# Fitting a helical minibinder to a bacterial ribosomal subunit interface protein

How do you cover exposed aromatic rings when charged and polar groups sit right beside them? That is the problem at this site on a bacterial ribosomal subunit interface protein. Burying a ring is usually favorable, but a polar neighbor stripped of its water needs a new partner.

Target sequence: MICNIFYKNLEPMPQVEAMLEKKVSKVEELLSSFDDDTIRLEVTFEKQARREEYYVSLTLAVPKKTLRAKDEGFDAFNAMNLAFDELLREVKKFKDMMKKEHTYKIRRAEKKPRKTE

Starting binder, 81 residues: PTLPERSQQLLKNLYELREVTPEDVAAYKRDLGELAADMLEAGMPKKQVAQIVKNALDFLALAVELKAREKREREERGEPN

The two are predicted to dock like this:
């Protein structure tokens, strides 16, 4: 999976980037049935001058769909964890939807006239 | 510094260590406890403070693992710690 990191109004934060690896690996595990070159993750860290909170936006491009999550937290690591919790929920919904589509196709094929099967 | 800035600095200070000793772990936990107490005194919900503390402890565990791996790799290359 390709992962790109962007900063808005923030200096790069190696301490938070170092922890992304585990979060990215969890997403990769859930999407292991897809080719790595068809999946892209963009991570944006943002600090707004008049706000105390840190913001994290996640955009996960998968075949035929884009999954998004955005959250805020007391520090960048906290915000990242919350945003990834949301993203993982979106990934689970995406996988459930794909399973339902696959099951539907099998059921329609099985309903064609067959005698002994 | 604001409470969010203290939280961010706590993580950064730990990450910048070349090694994480038991004394460093103890100091991190003490500073985190002081931060959590200040969050509660400022009126932050207990559930939110608990989540921040949990995330900070998760960060500590990951940092300990990361620093141990980096030390092992330096030793395999024959570099000083």
């Amino acid at each position: 999976m390709i992962c790109n990191i962007f900063y808005k109004n923030l200096e790069p934060m190696p301490q938070v980037e170092a922890m992304l690896e585990k979060k990215v690996s969890k997403v990769e595990e859930l999407l292991s049935s897809f080719d790595d070159d068809t999946i892209r993750l963009e991570v944006t860290f943002e600090k707004q001058a008049r706000r105390e909170e840190y913001y994290v936006s996640l955009t996960l491009a998968v075949p035929k769909k884009t999954l998004r999550a955005k959250d805020e937290g007391f520090d960048a690591f906290n915000a990242m964890n919350l945003a990834f919790d949301e993203l993982l929920r979106e990934v689970k919904k995406f996988k459930d939807m794909m399973k339902k589509e696959h099951t539907y196709k099998i059921r329609r094929a099985e309903k064609k006239p067959r005698k002994t099967e | 510094p604001t409470l969010p800035e203290r939280s961010q600095q706590l993580l950064k200070n730990l990450y910048e260590l070349r090694e994480v000793t038991p004394e460093d772990v103890a100091a991190y936990k003490r500073d985190l406890g002081e931060l959590a107490a200040d969050m509660l005194e400022a009126g932050m919900p207990k559930k939110q403070v608990a989540q921040i503390v949990k995330n900070a402890l998760d960060f500590l565990a990951l940092a300990v693992e990361l620093k141990a791996r980096e030390k092992r790799e330096r030793e395999e290359r024959g570099e000083p710690n």

None of these binders has been made or assayed, so all structures and binding outcomes are predictions.

In the starting design, our first lead, binder residues Leu3, Pro4, Ser7, Met39, Met44 and Ile52 surround target Phe74. Binder residues Leu11, Asn55, Phe59 and Leu62 cover target Phe77. Each variant adds its mutations to the current lead, and every mutated residue belongs to the binder.

## Asparagine in place of Thr2

Thr2, in the loop before helix 1, only grazes target Glu52. The variant scores far below the current lead and has no reliable bound arrangement. So light a contact doesn't explain the drop, though threonine may help start the helix.

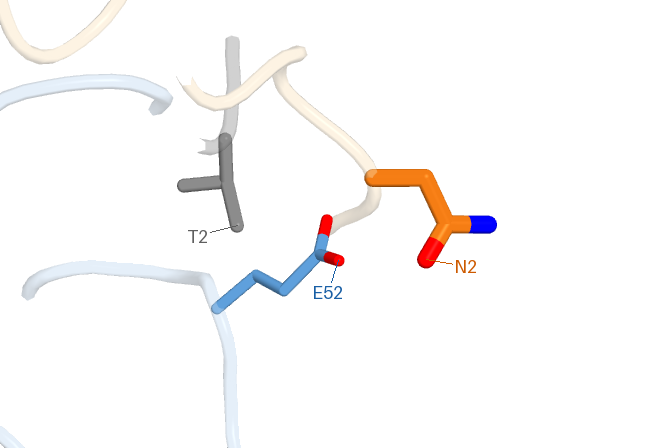
Asparagine (orange) in place of Thr2 (gray), overlaid on the lead's pose near target Glu52 (blue). The close-ups each come from a single predicted structure, whose polar contacts are dashed; only those that persist from model to model count as bonds in the text.

## Histidine in place of Lys12, asparagine in place of Arg69

Lys12 in helix 1 rests against target Gln15, while Arg69 in helix 3 forms a salt bridge with target Glu21. This variant is a poorer predicted binder. His12 hardly reaches its old partner, and Asn69 makes no lasting contact. Either loss could be responsible.

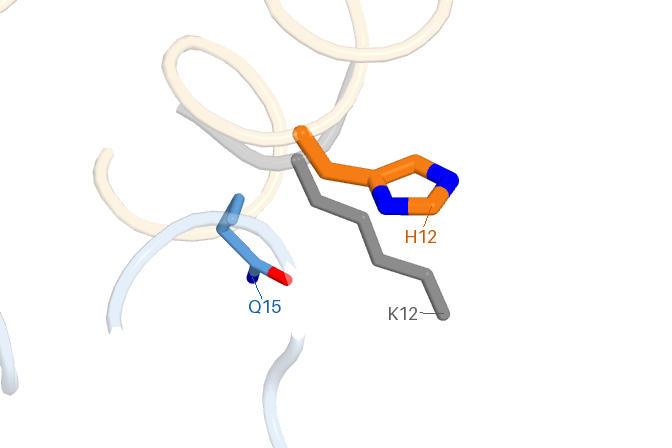
Histidine in place of Lys12, beside target Gln15.

## Glutamate in place of Ser7, phenylalanine in place of Leu11

In helix 1, Ser7 touches target Phe74 and hydrogen-bonds to target Asp75, and Leu11 covers target Phe77. The variant is predicted to bind worse. Glu7 puts negative charge beside that aspartate, Phe11 adds contact with target Gln15, and binder Gln8 loses its hydrogen bond. Repulsion is plausible, but the larger ring may also contribute.

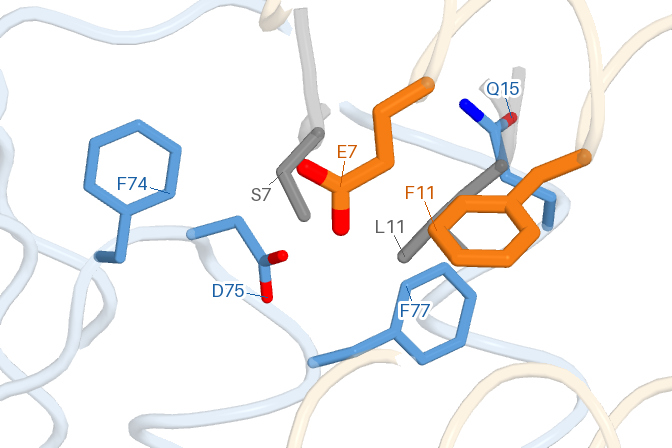
Glutamate in place of Ser7 and phenylalanine in place of Leu11, with target Gln15, Phe74, Asp75 and Phe77.

## Isoleucine in place of Gln8, leucine in place of Phe59

Gln8 in helix 1 touches target Tyr54 and hydrogen-bonds to the backbone of target Ala76. Phe59 in helix 3 meets target Gln15, Met19 and Phe77. The pair scores far below the lead, with no dependable placement on the target. Isoleucine's side chain cannot hydrogen-bond and leucine covers less surface, so either may be at fault.

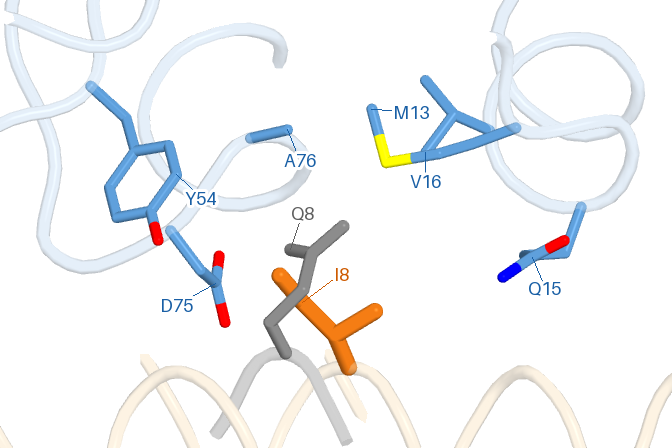
Isoleucine in place of Gln8, near target Tyr54, Asp75 and Ala76.

## Lysine in place of Leu3, isoleucine in place of Tyr15

Along helix 1, Leu3 lies on target Phe74, and Tyr15 spans target Pro14, Gln15 and Ala18. The result is a much poorer predicted binder whose position is uncertain. Charge beside the target's ring could hurt, as could losing tyrosine's broad face.

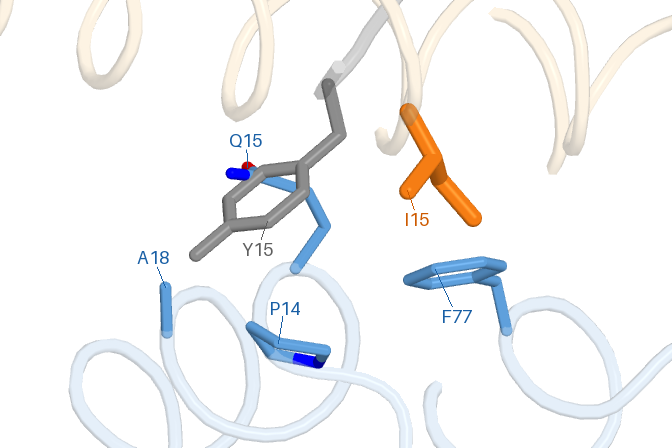
Isoleucine in place of Tyr15, near target Pro14, Gln15 and Ala18.

## Arginine in place of Phe59, serine in place of Leu62

Both helix 3 residues touch target Met19 and Phe77, and Leu62 also reaches target Lys22. This variant is predicted to bind far worse, and no convincing complex emerges. A charged side chain and a small polar one probably cover this greasy patch badly.

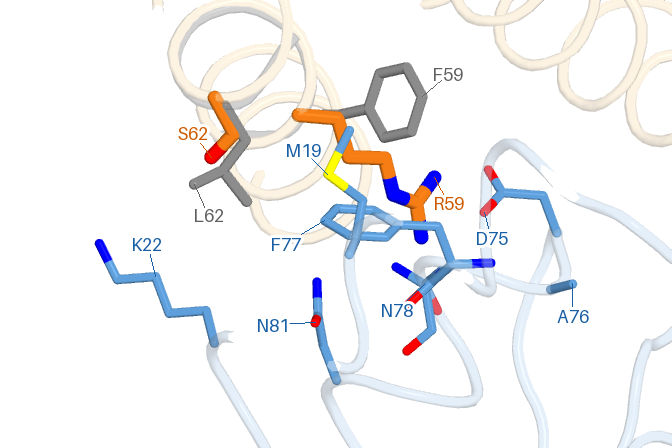
Arginine in place of Phe59 and serine in place of Leu62, overlaid on the lead's pose near target Met19, Lys22 and Phe77.

## Aspartate in place of Pro4

Pro4, early in helix 1, sits against target Phe74. The variant scores below the lead. Asp4 keeps that contact and forms a salt bridge with target Lys47, but also approaches target Glu52. Repulsion and the cost of burying charge may outweigh the new bridge.

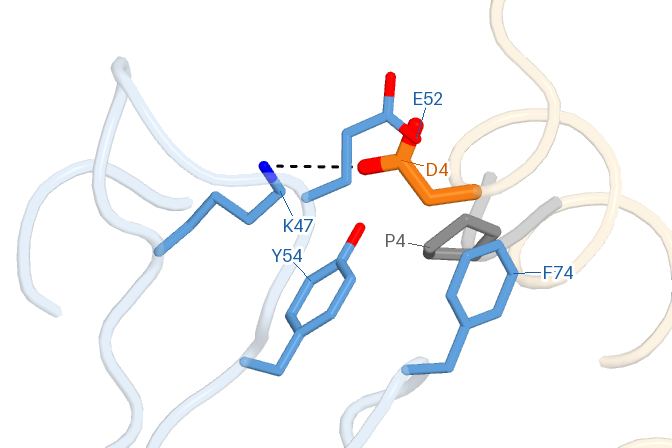
Aspartate in place of Pro4, among target Lys47, Glu52, Tyr54 and Phe74.

## Serine in place of Gln8, isoleucine in place of Tyr15

Gln8 reaches target Tyr54 and Ala76, while Tyr15 covers target Pro14, Gln15 and Ala18. Together the mutations give a far poorer predicted binder. Ser8 only brushes the surface, and Ile15 meets target Met13 and Gln15. Binder Lys12 and Arg69 lose contacts too, suggesting that the smaller side chains unsettle the wider fit.

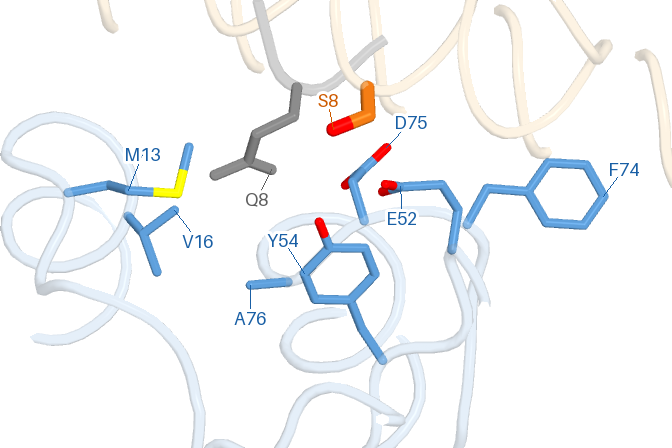
Serine in place of Gln8, near target Glu52, Tyr54, Phe74 and Ala76.

## Serine in place of Asn55

Asn55 in helix 3 touches target Phe77 and hydrogen-bonds to target Asn81. This variant scores above the starting design and becomes the current lead. Ser55 keeps the hydrogen bond and now rests against target Asn78. A smaller polar group may simply fit more comfortably here.

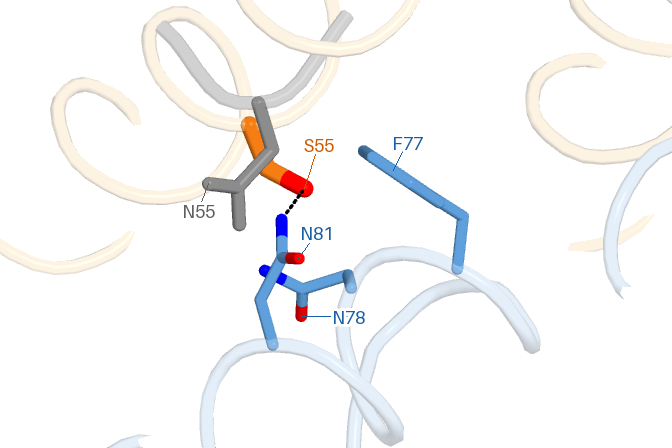
Serine in place of Asn55, with target Phe77, Asn78 and Asn81.

## Aspartate in place of Glu65

In the current lead, Glu65 of helix 3 forms a salt bridge with target Lys22. The variant scores about level, so glutamate stays. The shorter Asp65 has no stable target contact, which suggests that the bridge contributes little.

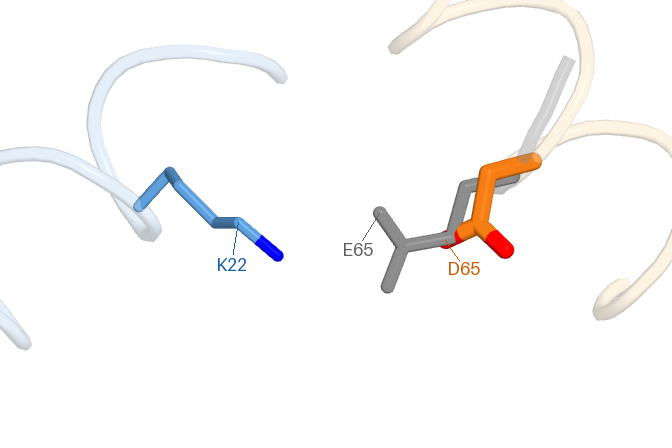
Aspartate in place of Glu65, near target Lys22.

## Glutamate in place of Leu3, valine in place of Leu66

Leu3 touches target Phe74, while Leu66 in helix 3 skims target Ala18 and Met19. The variant is predicted to bind much worse. Glu3 still meets the ring, and Val66 skims only the methionine. A carboxylate against an aromatic ring is the likelier culprit, though neither mutation is tried alone.

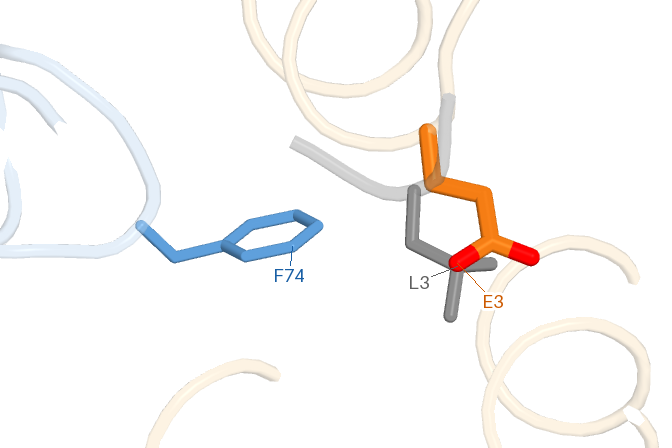
Glutamate in place of Leu3, beside target Phe74.

## Proline in place of Leu62

Leu62 lies against target Met19, Lys22 and Phe77. With proline, the design scores far below the lead. Pro62 keeps the first two contacts but loses the ring. Proline also lacks a backbone NH, so it probably distorts helix 3.

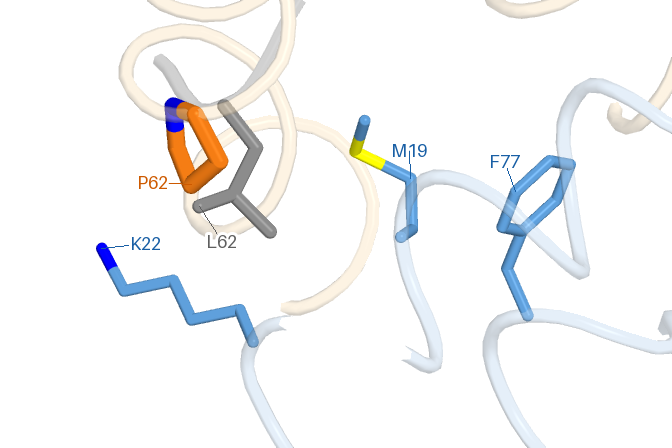
Proline in place of Leu62, with target Met19, Lys22 and Phe77.

## Phenylalanine in place of Gln8

In this lead, Gln8 touches target Tyr54 and Asp75 and hydrogen-bonds to the backbone of target Ala76. Phenylalanine makes a much poorer predicted binder. The ring lies against target Met13 and Gln15 instead, and binder Lys12 loses its contact. The new packing apparently cannot replace glutamine's polar interactions.

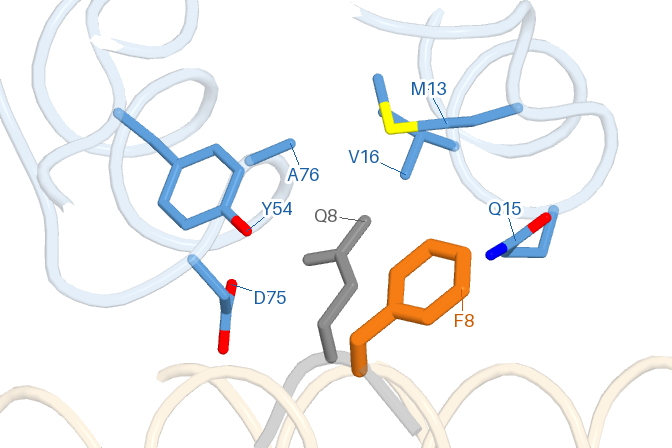
Phenylalanine in place of Gln8, near target Met13, Gln15, Tyr54 and Ala76.

## Tyrosine in place of Gln8

This mutation replaces the same glutamine beside target Tyr54, Asp75 and Ala76. The variant is predicted to bind worse, though less severely than with phenylalanine. Tyr8 also turns to target Met13 and Gln15. Its hydroxyl may suit the polar surroundings, but the contacts don't settle the difference.

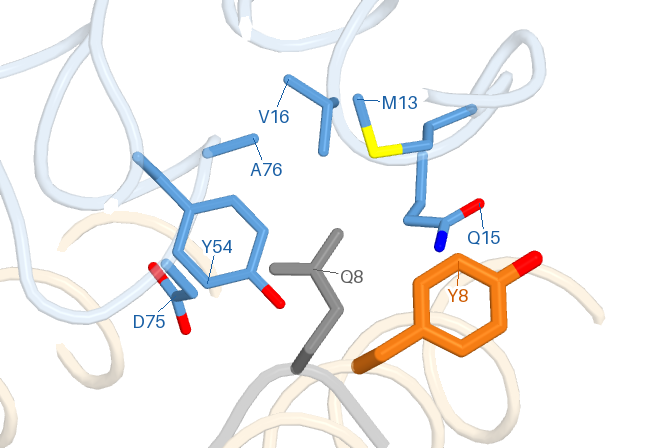
Tyrosine in place of Gln8, near target Met13, Gln15, Tyr54 and Ala76.

## Glutamine in place of Pro4

Pro4 helps cover target Phe74. Predicted binding is essentially unchanged, and proline stays. Gln4 touches the same ring and target Glu52. Tolerance of a neutral replacement suggests that aspartate's trouble comes from its charge.

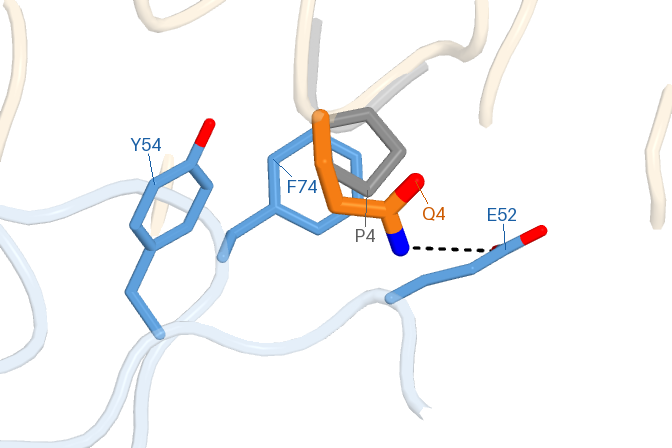
Glutamine in place of Pro4, with target Glu52, Tyr54 and Phe74.

## Aspartate in place of Gln8, phenylalanine in place of Ile52

Gln8 bonds to the backbone of target Ala76, and Ile52 in helix 3 touches target Phe74. The combination scores far below the lead. Asp8 hydrogen-bonds to target Tyr54 instead, while Phe52 meets target Asp75. Adding an acid near that aspartate could be costly, as could uncovering part of target Phe74.

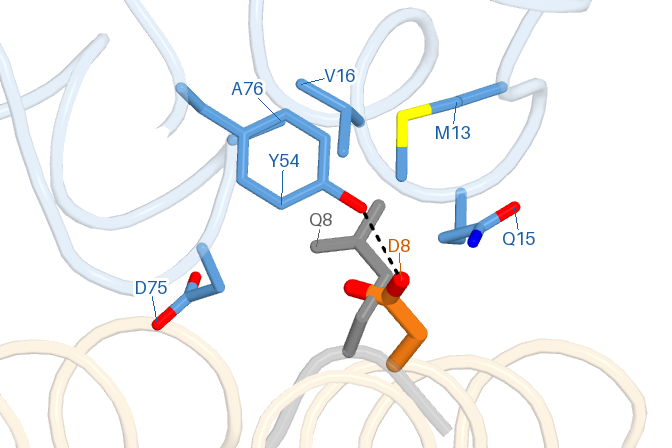
Aspartate in place of Gln8, near target Tyr54, Asp75 and Ala76.

## Phenylalanine in place of both Ser7 and Leu62

Ser7 touches target Phe74 and hydrogen-bonds to target Asp75, while Leu62 meets target Met19, Lys22 and Phe77. This variant is a better predicted binder and becomes the current lead.

Phe7 spans target Phe74, Asp75 and Phe77, and Phe62 covers target Ala18, Met19 and Lys22. Binder Pro4 gains contact with target Tyr54 and Asp75, while binder Gln8 gives up its earlier packing and its bond to the target backbone. Broader nonpolar burial probably offsets the lost hydrogen bonds, but neither mutation can be credited alone.

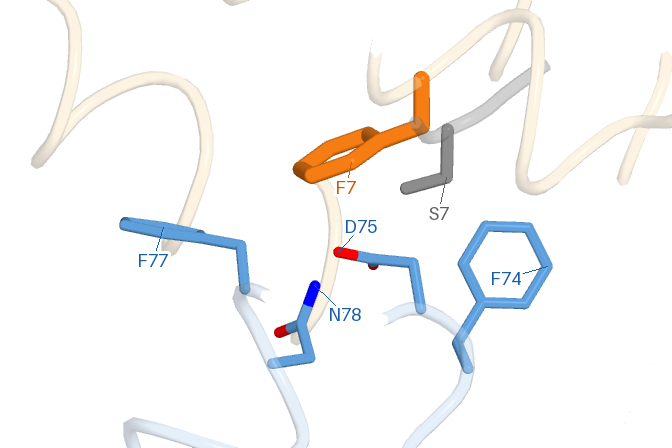
Phenylalanine in place of Ser7, with target Phe74, Asp75, Phe77 and Asn78.

## What this target wants

The best design carries serine in place of Asn55 and phenylalanine in place of Ser7 and Leu62. It scores far above the start, with a confidently modelled interface.

Final sequence: PTLPERFQQLLKNLYELREVTPEDVAAYKRDLGELAADMLEAGMPKKQVAQIVKSALDFLAFAVELKAREKREREERGEPN

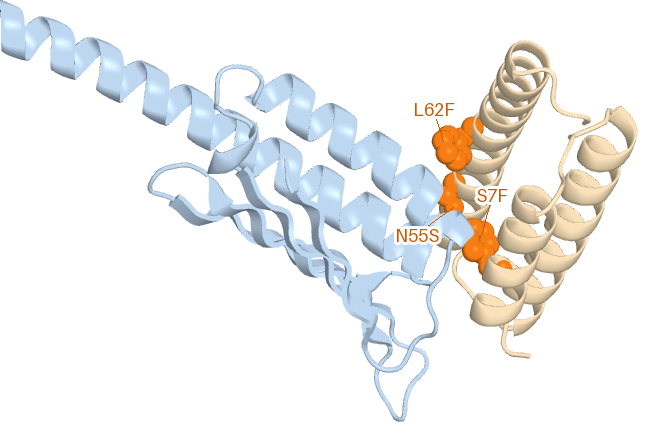
The final complex, with the target pale blue, the binder pale orange and the mutated side chains as orange spheres.

The predictions favor nonpolar cover for the target's exposed rings. Binder Leu3, Pro4, Met39, Met44 and Ile52 enclose target Phe74, binder Leu11 and Phe59 cover target Phe77, and binder Phe7 touches both. Broad side chains at binder positions 15 and 62 suit the target helix around Ala18. Much of this evidence comes from paired mutations, so individual contributions remain uncertain.

For the binder's polar positions, the predictions favor a small hydrogen-bonding residue at 55 and glutamine at 8. Their partners can shift: in the final model, Ser55 bonds to target Asn78, and Gln8 to target Gln15 and Asp75. The predictions argue against proline at 62, aromatic rings at 8 and aspartate at 4, and more tentatively against charge at 3, 7 or 59.